A tyrosine on a loop of ribosome-binding factor A, from the Nitrospinae/Tectomicrobia group, marks a site that also takes in a short strand and helices with both oily and charged side chains. The starting design against this target is an 80-residue, two-helix minibinder.

Target: MQYPRAARVAELIHAELSSLLLKEVKDPRVKNVVITRVEVSRDMRLATAHFSRYGEGRGSEEEIAEGLIGLDRAVGFLRAKLGERLELRVVPNLRFLVDRGVAYSDEIERLLAGIRKRERRKKEAR

Starting binder: SLEEELERAIRYAERKLREFRRQLRKYRRMLKEAKEQGADAFKILTIEVKLADLQIKYNFALRQYKEARKYLKKVKAESQ

The two are predicted to dock like this:
């Protein structure tokens, strides 16, 4: 049996964060946040969680900033819960980064975003 | 044409919705069985994370589907 490695710790953090964000964080800015990937540093002191926001689909700068604000306000709670649930000697610090690739890889969303932009310009052009 | 693109997007979204619905049913059954058999906490948590991920993706695909249908209806009404 191999001992846990950075990749296994990253997988456990990914699972625990996803559950915590869905079930225990009530901030509405976080409810549409999905953790898409977690990376853990070599020394296992830093975990970087990449996230996206569903529901709006476009990843506007305002929506991204609100999601990040909500995550940052919850970071202490999330880290404490991770420490309770994981059998680690040192719980990594958490950092959140936007996963920009998810929103633009979706053909349906690309089409709809273009249509929304054209409809907005029509309404503004007089 | 935009109408043809929207029709393709709707069909693709319908496929995504059917696939996510099928996976949700599968993992919900897996979770029920795991709880009944007294599976360890990590196994149960792993299944619950997969369900949450699938639910979010389903909800997103559903919104895309509804929006595409709305635009298709508008395009058909206006393209004469």
């Amino acid at each position: 049996m191999q001992y846990p490695r950075a990749a296994r710790v990253a997988e456990l953090i990914h699972a625990e964060l996803s559950s915590l964000l869905l079930k225990e964080v009530k901030d509405p800015r976080v409810k549409n946040v999905v953790i898409t990937r977690v990376e853990v540093s070599r020394d296992m002191r830093l975990a970087t969680a990449h996230f996206s926001r569903y529901g709006e689909g476009r990843g506007s700068e305002e929506e991204i900033a609100e999601g990040l604000i909500g995550l940052d306000r919850a970071v202490g709670f999330l880290r404490a819960k991770l420490g309770e649930r994981l059998e680690l000697r040192v719980v990594p610090n958490l950092r959140f980064l936007v996963d920009r690739g998810v929103a633009y890889s979706d053909e349906i969303e690309r089409l709809l975003a273009g249509i929304r932009k054209r409809e907005r310009r029509k309404k503004e052009a007089r | 044409s935009l109408e043809e693109e929207l029709e393709r997007a709707i069909r693709y979204a319908e496929r995504k919705l059917r696939e996510f619905r099928r996976q949700l049913r599968k993992y919900r059954r897996m979770l029920k069985e795991a709880k009944e058999q007294g599976a360890d906490a990590f196994k149960i948590l792993t299944i619950e994370v997969k369900l949450a991920d699938l639910q979010i993706k389903y909800n997103f695909a559903l919104r895309q589907y509804k929006e595409a249908r709305k635009y298709l209806k508008k395009v058909k009404a206006e393209s004469q």

Every structure and every shift in binding described here comes from computation, and none has been checked by experiment. All mutations are in the binder.

Q: Binder Gln64 hydrogen-bonds to target Asp106 and Glu109 and rests on Ile108 and Leu112, while binder Glu67 forms a salt bridge with target Arg116. What does Q64R+E67R do?

A: Predicted binding is weaker than for the starting design, and the variant cannot be placed reliably. Arg67 probably repels target Arg116, though either mutation could be responsible.

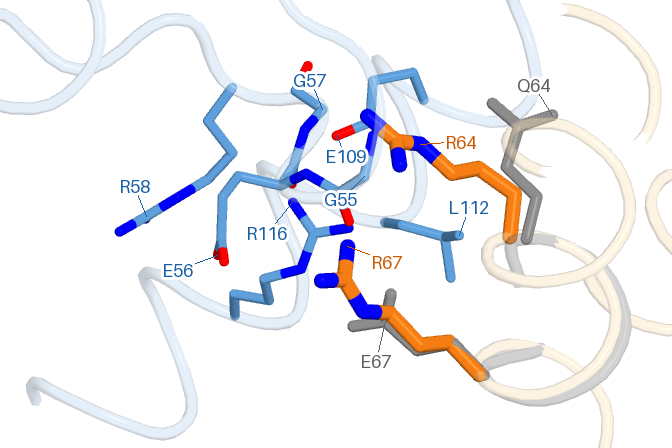
Q64R+E67R overlaid on the earlier pose near target Glu109, Leu112 and Arg116, with old side chains gray, new ones orange and target residues blue. Each close-up shows one of several predicted models, with close polar atoms joined by dashes; the text counts only contacts that most of the models share.

Q: What about A52L+R63L, where binder Ala52 grazes target Leu22 and binder Arg63 has no lasting partner?

A: This variant is less likely to bind, by the model. No dependable complex emerges, so contacts cannot explain why.

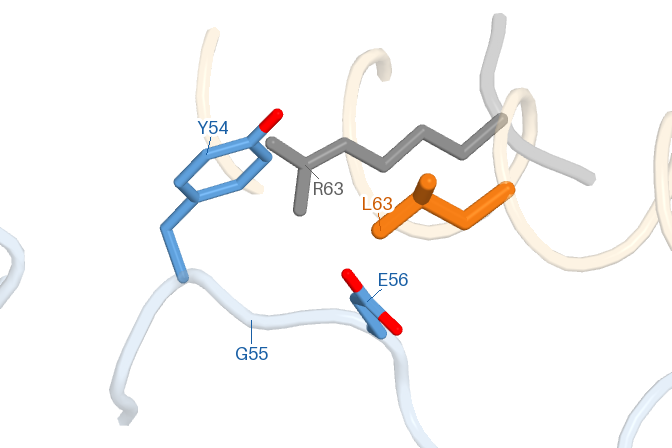
R63L beside target Tyr54, Gly55 and Glu56.

Q: Q64K+Y71F+S79A changes the hydrogen-bonding Gln64, Tyr71 against target Leu112 and Ile115, and the unengaged Ser79. How does it fare?

A: It is predicted to weaken binding, and its placement is uncertain. Lysine may be a poor substitute for glutamine's amide, even beside acidic target residues.

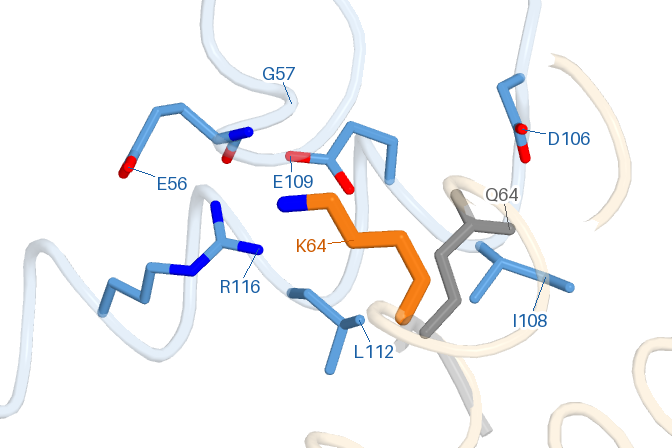
Q64K overlaid on the earlier pose near target Asp106, Ile108, Glu109 and Leu112.

Q: Binder Asp53 brushes target Val34, binder Lys57 brushes target Tyr54, and binder Phe20 makes no regular contact. What comes of F20L+D53Q+K57I?

A: Predicted binding is much stronger, and this becomes the running best. Gln53 hydrogen-bonds to target Ser18 and lies against Val34, Ile57 settles on target Tyr54, and Leu20 stays out of the interface. Uncharged side chains plausibly suit this rather nonpolar patch, although the credit cannot be divided.

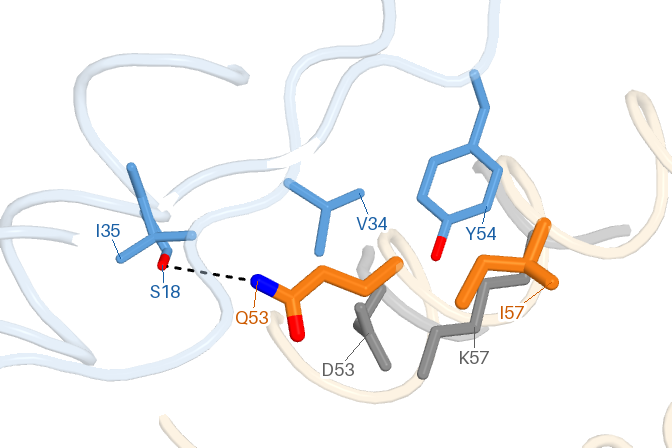
D53Q+K57I with target Ser18, Val34, Ile35 and Tyr54.

Q: Binder Phe42 now covers target Leu12 and Ala15, and binder Arg63 pairs with target Glu109. What if F42L+R63S+Q64F replaces both, along with the hydrogen-bonding Gln64?

A: By the model, the variant is far less likely to bind, and it finds no trustworthy pose. Losing both a charge and an amide may leave target Glu109 short of partners.

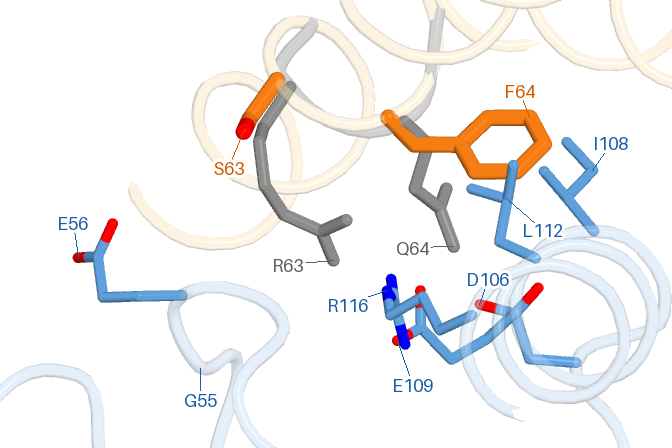
R63S+Q64F overlaid on the earlier pose near target Glu56, Asp106, Glu109 and Arg116.

Q: How does A52T+F60V turn out, given that Ala52 touches target Leu22 and Phe60 spans target Tyr54, Gly55 and Glu109?

A: The pair is predicted to weaken binding greatly. Thr52 keeps its contact, but Val60 meets target Asn32 and Tyr54 while losing Gly55 and Glu109, and binder Ile56 slips off target Tyr54. Valine seems too small to bridge the target's loop and helix.

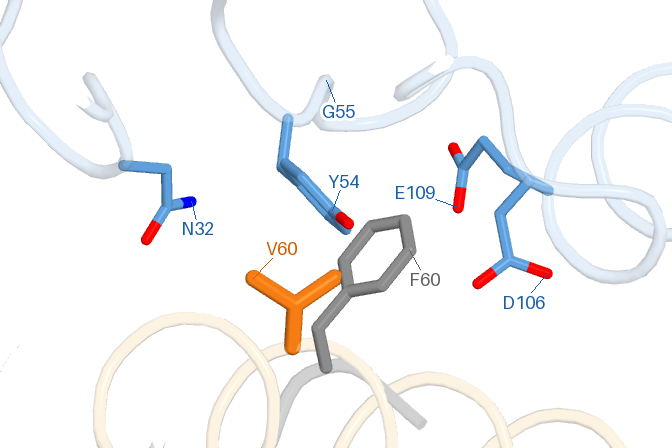
F60V among target Asn32, Tyr54, Gly55 and Glu109.

Q: What happens with R63V+Y71F, which alters the arginine paired with target Glu109 and the tyrosine on target Leu112 and Ile115?

A: Predicted binding is weaker. Val63 only skims target Gly57, and Phe71 keeps Ile115 but leaves Leu112. These losses, including the salt bridge, apparently outweigh a new hydrogen bond from binder Gln53 to the backbone of target Ile35.

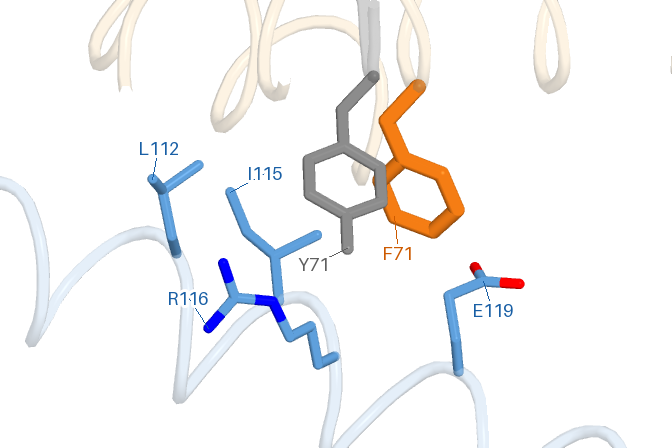
Y71F with target Leu112, Ile115, Arg116 and Glu119.

Q: Binder Glu5 leans on target Leu111, and binder Gln53 engages target Ser18 and Val34. What does E5Q+Q53H bring?

A: It is predicted to strengthen binding and becomes the running best. Gln5 stays on target Leu111 and His53 on target Val34, while the hydrogen bond to Ser18 disappears. The contacts do not explain the gain.

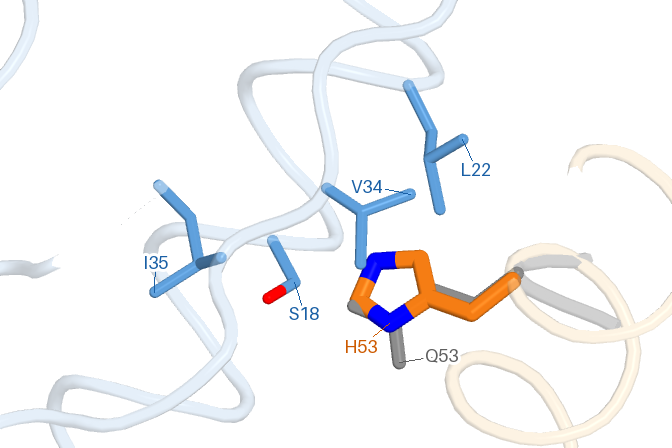
Q53H near target Ser18, Leu22, Val34 and Ile35.

Q: F42Q+I57Y+Q64E changes Phe42 on target Leu12 and Ala15, Ile57 on target Tyr54, and Gln64 at target Asp106 and Glu109. What follows?

A: Predicted binding is much weaker. Gln42 loses target Ala15, Tyr57 adds target Val34, and Glu64 gives up the hydrogen bonds. Its negative charge beside target Glu109 is a likely cost, and binder Arg63 loses its salt bridge there too.

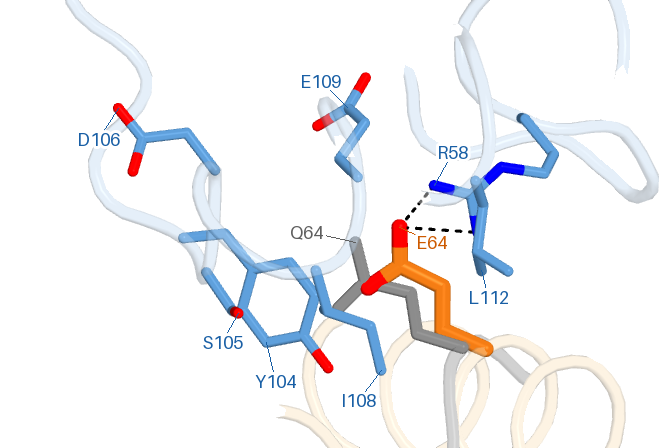
Q64E among target Asp106, Ile108, Glu109 and Leu112.

Q: What of I57V+A68G, which trims Ile57 on target Tyr54 and Ala68 at the fringe of target Leu112?

A: The model makes this variant much less likely to bind. Both local contacts persist, yet binder Arg63 and Gln64 lose their polar links to target Glu109. Glycine may loosen the helix carrying them, and valine may cover the tyrosine less well.

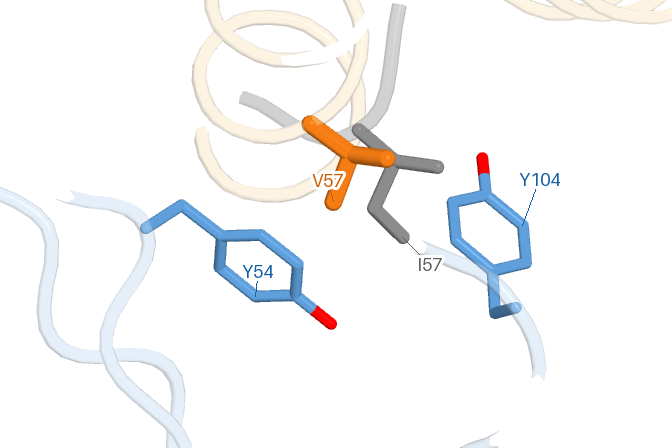
I57V with target Tyr54 and Tyr104.

Q: Binder Leu20 lies outside the interface and binder Ile57 against target Tyr54. What if L20F+I57K restores the starting residues?

A: The reversal is predicted to weaken binding. Lys57 still reaches the tyrosine, and Phe20 stays clear of the target. Isoleucine may be the better partner for the ring, but an effect of position 20 within the binder remains possible.

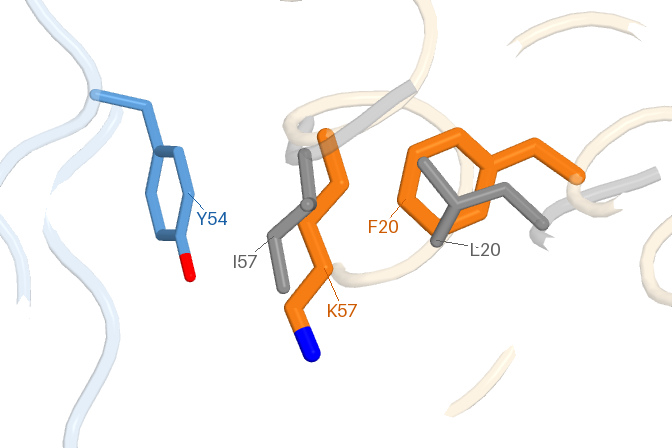
L20F+I57K shown with target Tyr54.

Q: How does Q64M+Y71F fare, removing the amide bonded to target Asp106 and Glu109 and the hydroxyl from the ring on target Leu112 and Ile115?

A: Predicted binding is weaker. Met64 fits against target Ile108, Glu109 and Leu112 without hydrogen bonds, Phe71 adds target Arg116, and binder Lys16 and Arg63 lose their salt bridges. Nonpolar contact apparently cannot replace this polar network.

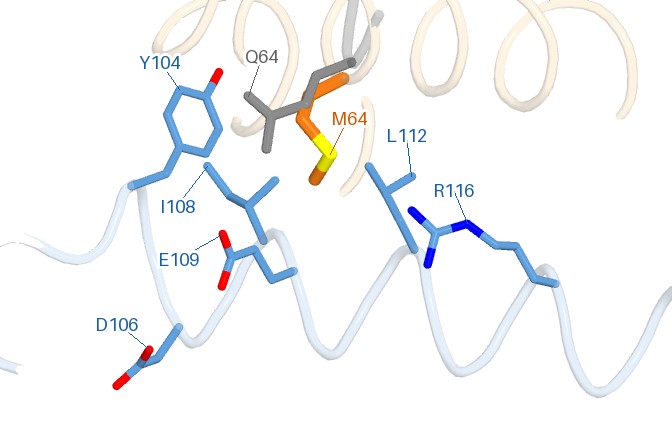
Q64M beside target Asp106, Ile108, Glu109 and Leu112.

Q: With binder Gln5 on target Leu111 and binder His53 on target Val34, what does Q5V+H53W do?

A: It is predicted to weaken binding sharply. Both contacts survive and Trp53 also reaches target Thr36, but binder Val49 leaves target Ser19. The bulky indole may nudge the helix away, and valine generally suits helices less well than glutamine.

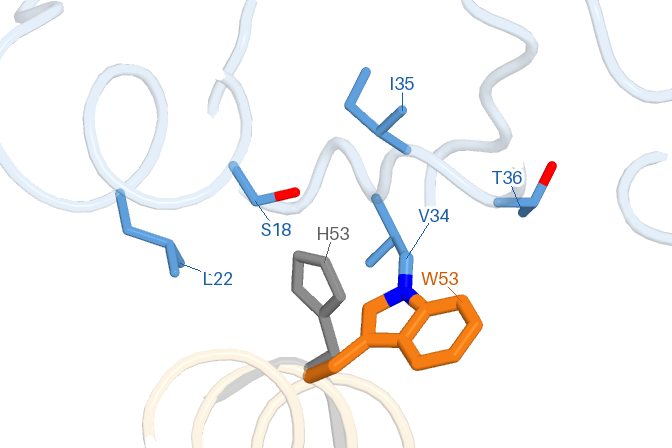
H53W among target Ser18, Leu22, Val34 and Thr36.

Q: And L6V+T46Y, where Leu6 sits against target Leu111 and Ile115 and Thr46 just reaches target Ala15?

A: Binding is less likely, by the model. Val6 hardly reaches those partners, Tyr46 finds no stable contact, and binder Leu2 loses target Ile115. The shorter side chain probably loosens this hydrophobic cluster.

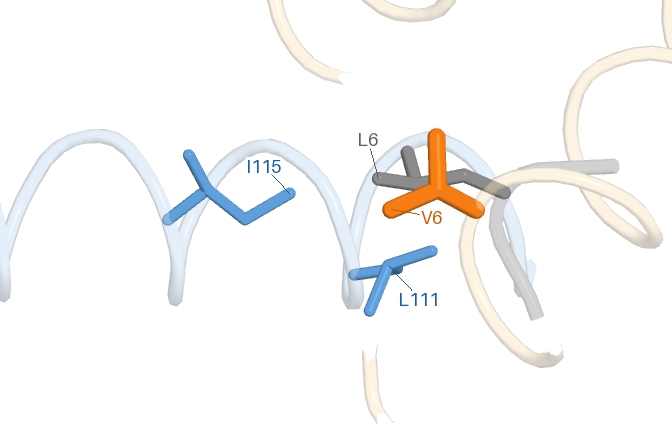
L6V with target Leu111 and Ile115.

Q: What results from H53M+Y71F, replacing His53 on target Val34 and Tyr71 on target Leu112 and Ile115?

A: Predicted binding is weaker, although those contacts remain and Phe71 adds target Arg116, so the cause is unclear. Every variant with Y71F has fallen behind, but always in the company of other mutations.

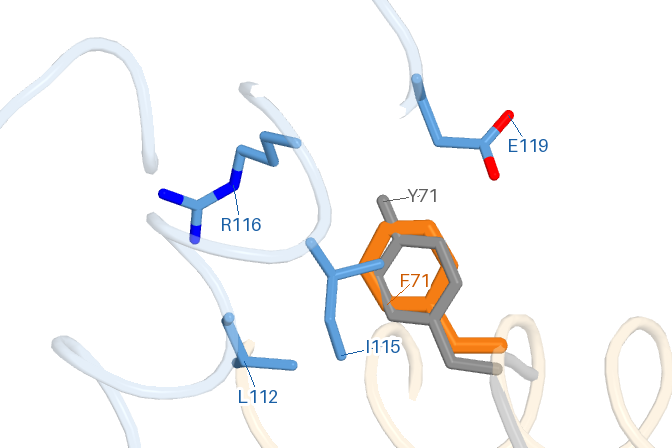
Y71F beside target Leu112, Ile115, Arg116 and Glu119.

Q: L6R+I56V+Q64F alters Leu6 on target Leu111 and Ile115, Ile56 on target Asn32, Val34 and Tyr54, and the hydrogen-bonding Gln64. What is the effect?

A: The variant is far less likely to bind, by the model, and its position is unresolved. A charge in an oily patch, a smaller side chain at 56 and the missing amide could each contribute.

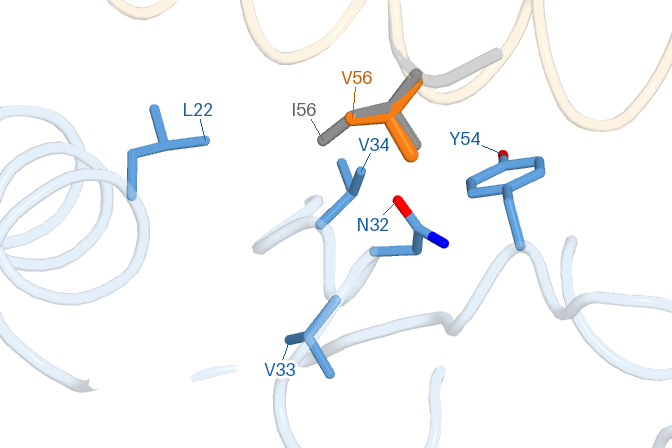
I56V overlaid on the earlier pose near target Asn32, Val34 and Tyr54.

Q: Binder Tyr12 rests on target Ile108, and binder Phe60 on target Tyr54, Gly55 and Glu109. How does Y12M+F60Y compare?

A: It is predicted to weaken binding. Met12 leaves target Ile108 and merely brushes Glu107. Tyr60 gains a hydrogen bond to target Glu109, while binder Arg63 and Gln64 lose their polar links to it, suggesting that the hydroxyl competes for the same carboxylate.

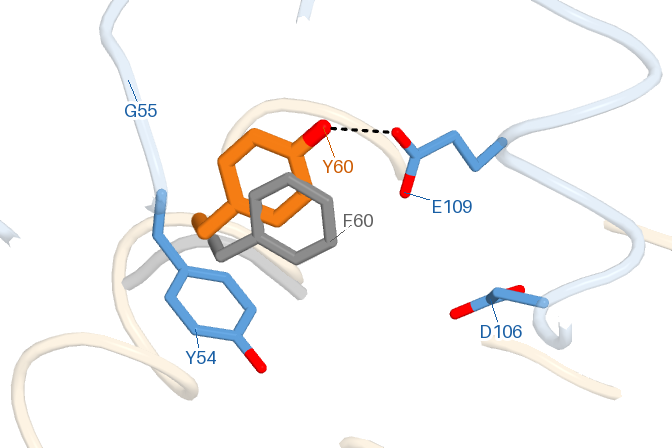
F60Y with target Tyr54, Gly55, Asp106 and Glu109.

The best design overall carries E5Q+F20L+D53H+K57I, and its predicted binding is much stronger than that of the start, with a confidently modelled interface.

Final binder: SLEEQLERAIRYAERKLRELRRQLRKYRRMLKEAKEQGADAFKILTIEVKLAHLQIIYNFALRQYKEARKYLKKVKAESQ

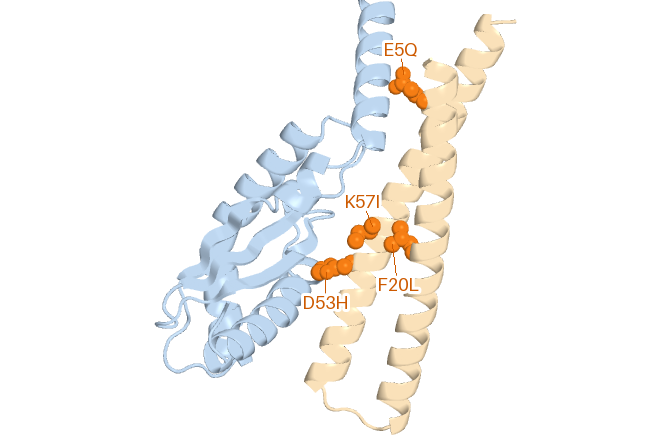
The final complex, with the target pale blue, the binder pale orange and side chains that differ from the start as orange spheres.

The predictions favor a binder that covers the target's nonpolar patches while satisfying the charges next to them, though mutations came in groups and individual roles are inferred. Against target Val34 and Tyr54, they favor histidine at binder position 53, isoleucines at 56 and 57, and phenylalanine at 60. Binder Leu2, Leu6, Tyr12 and Tyr71 cover the helical face formed by target Ile108, Leu111, Leu112 and Ile115, while binder Phe42 covers target Leu12 and Ala15.

On the polar side, they favor glutamine at 64, hydrogen-bonded to target Asp106 and Glu109. Binder Lys16, Arg63 and Glu67 surround it, pairing with target Asp106, Glu109 and Arg116 respectively. The predictions argue against charged or purely nonpolar residues at 64, smaller side chains at the hydrophobic contacts, tryptophan at 53, glycine at 68, and new contacts that displace the existing partners of target Glu109.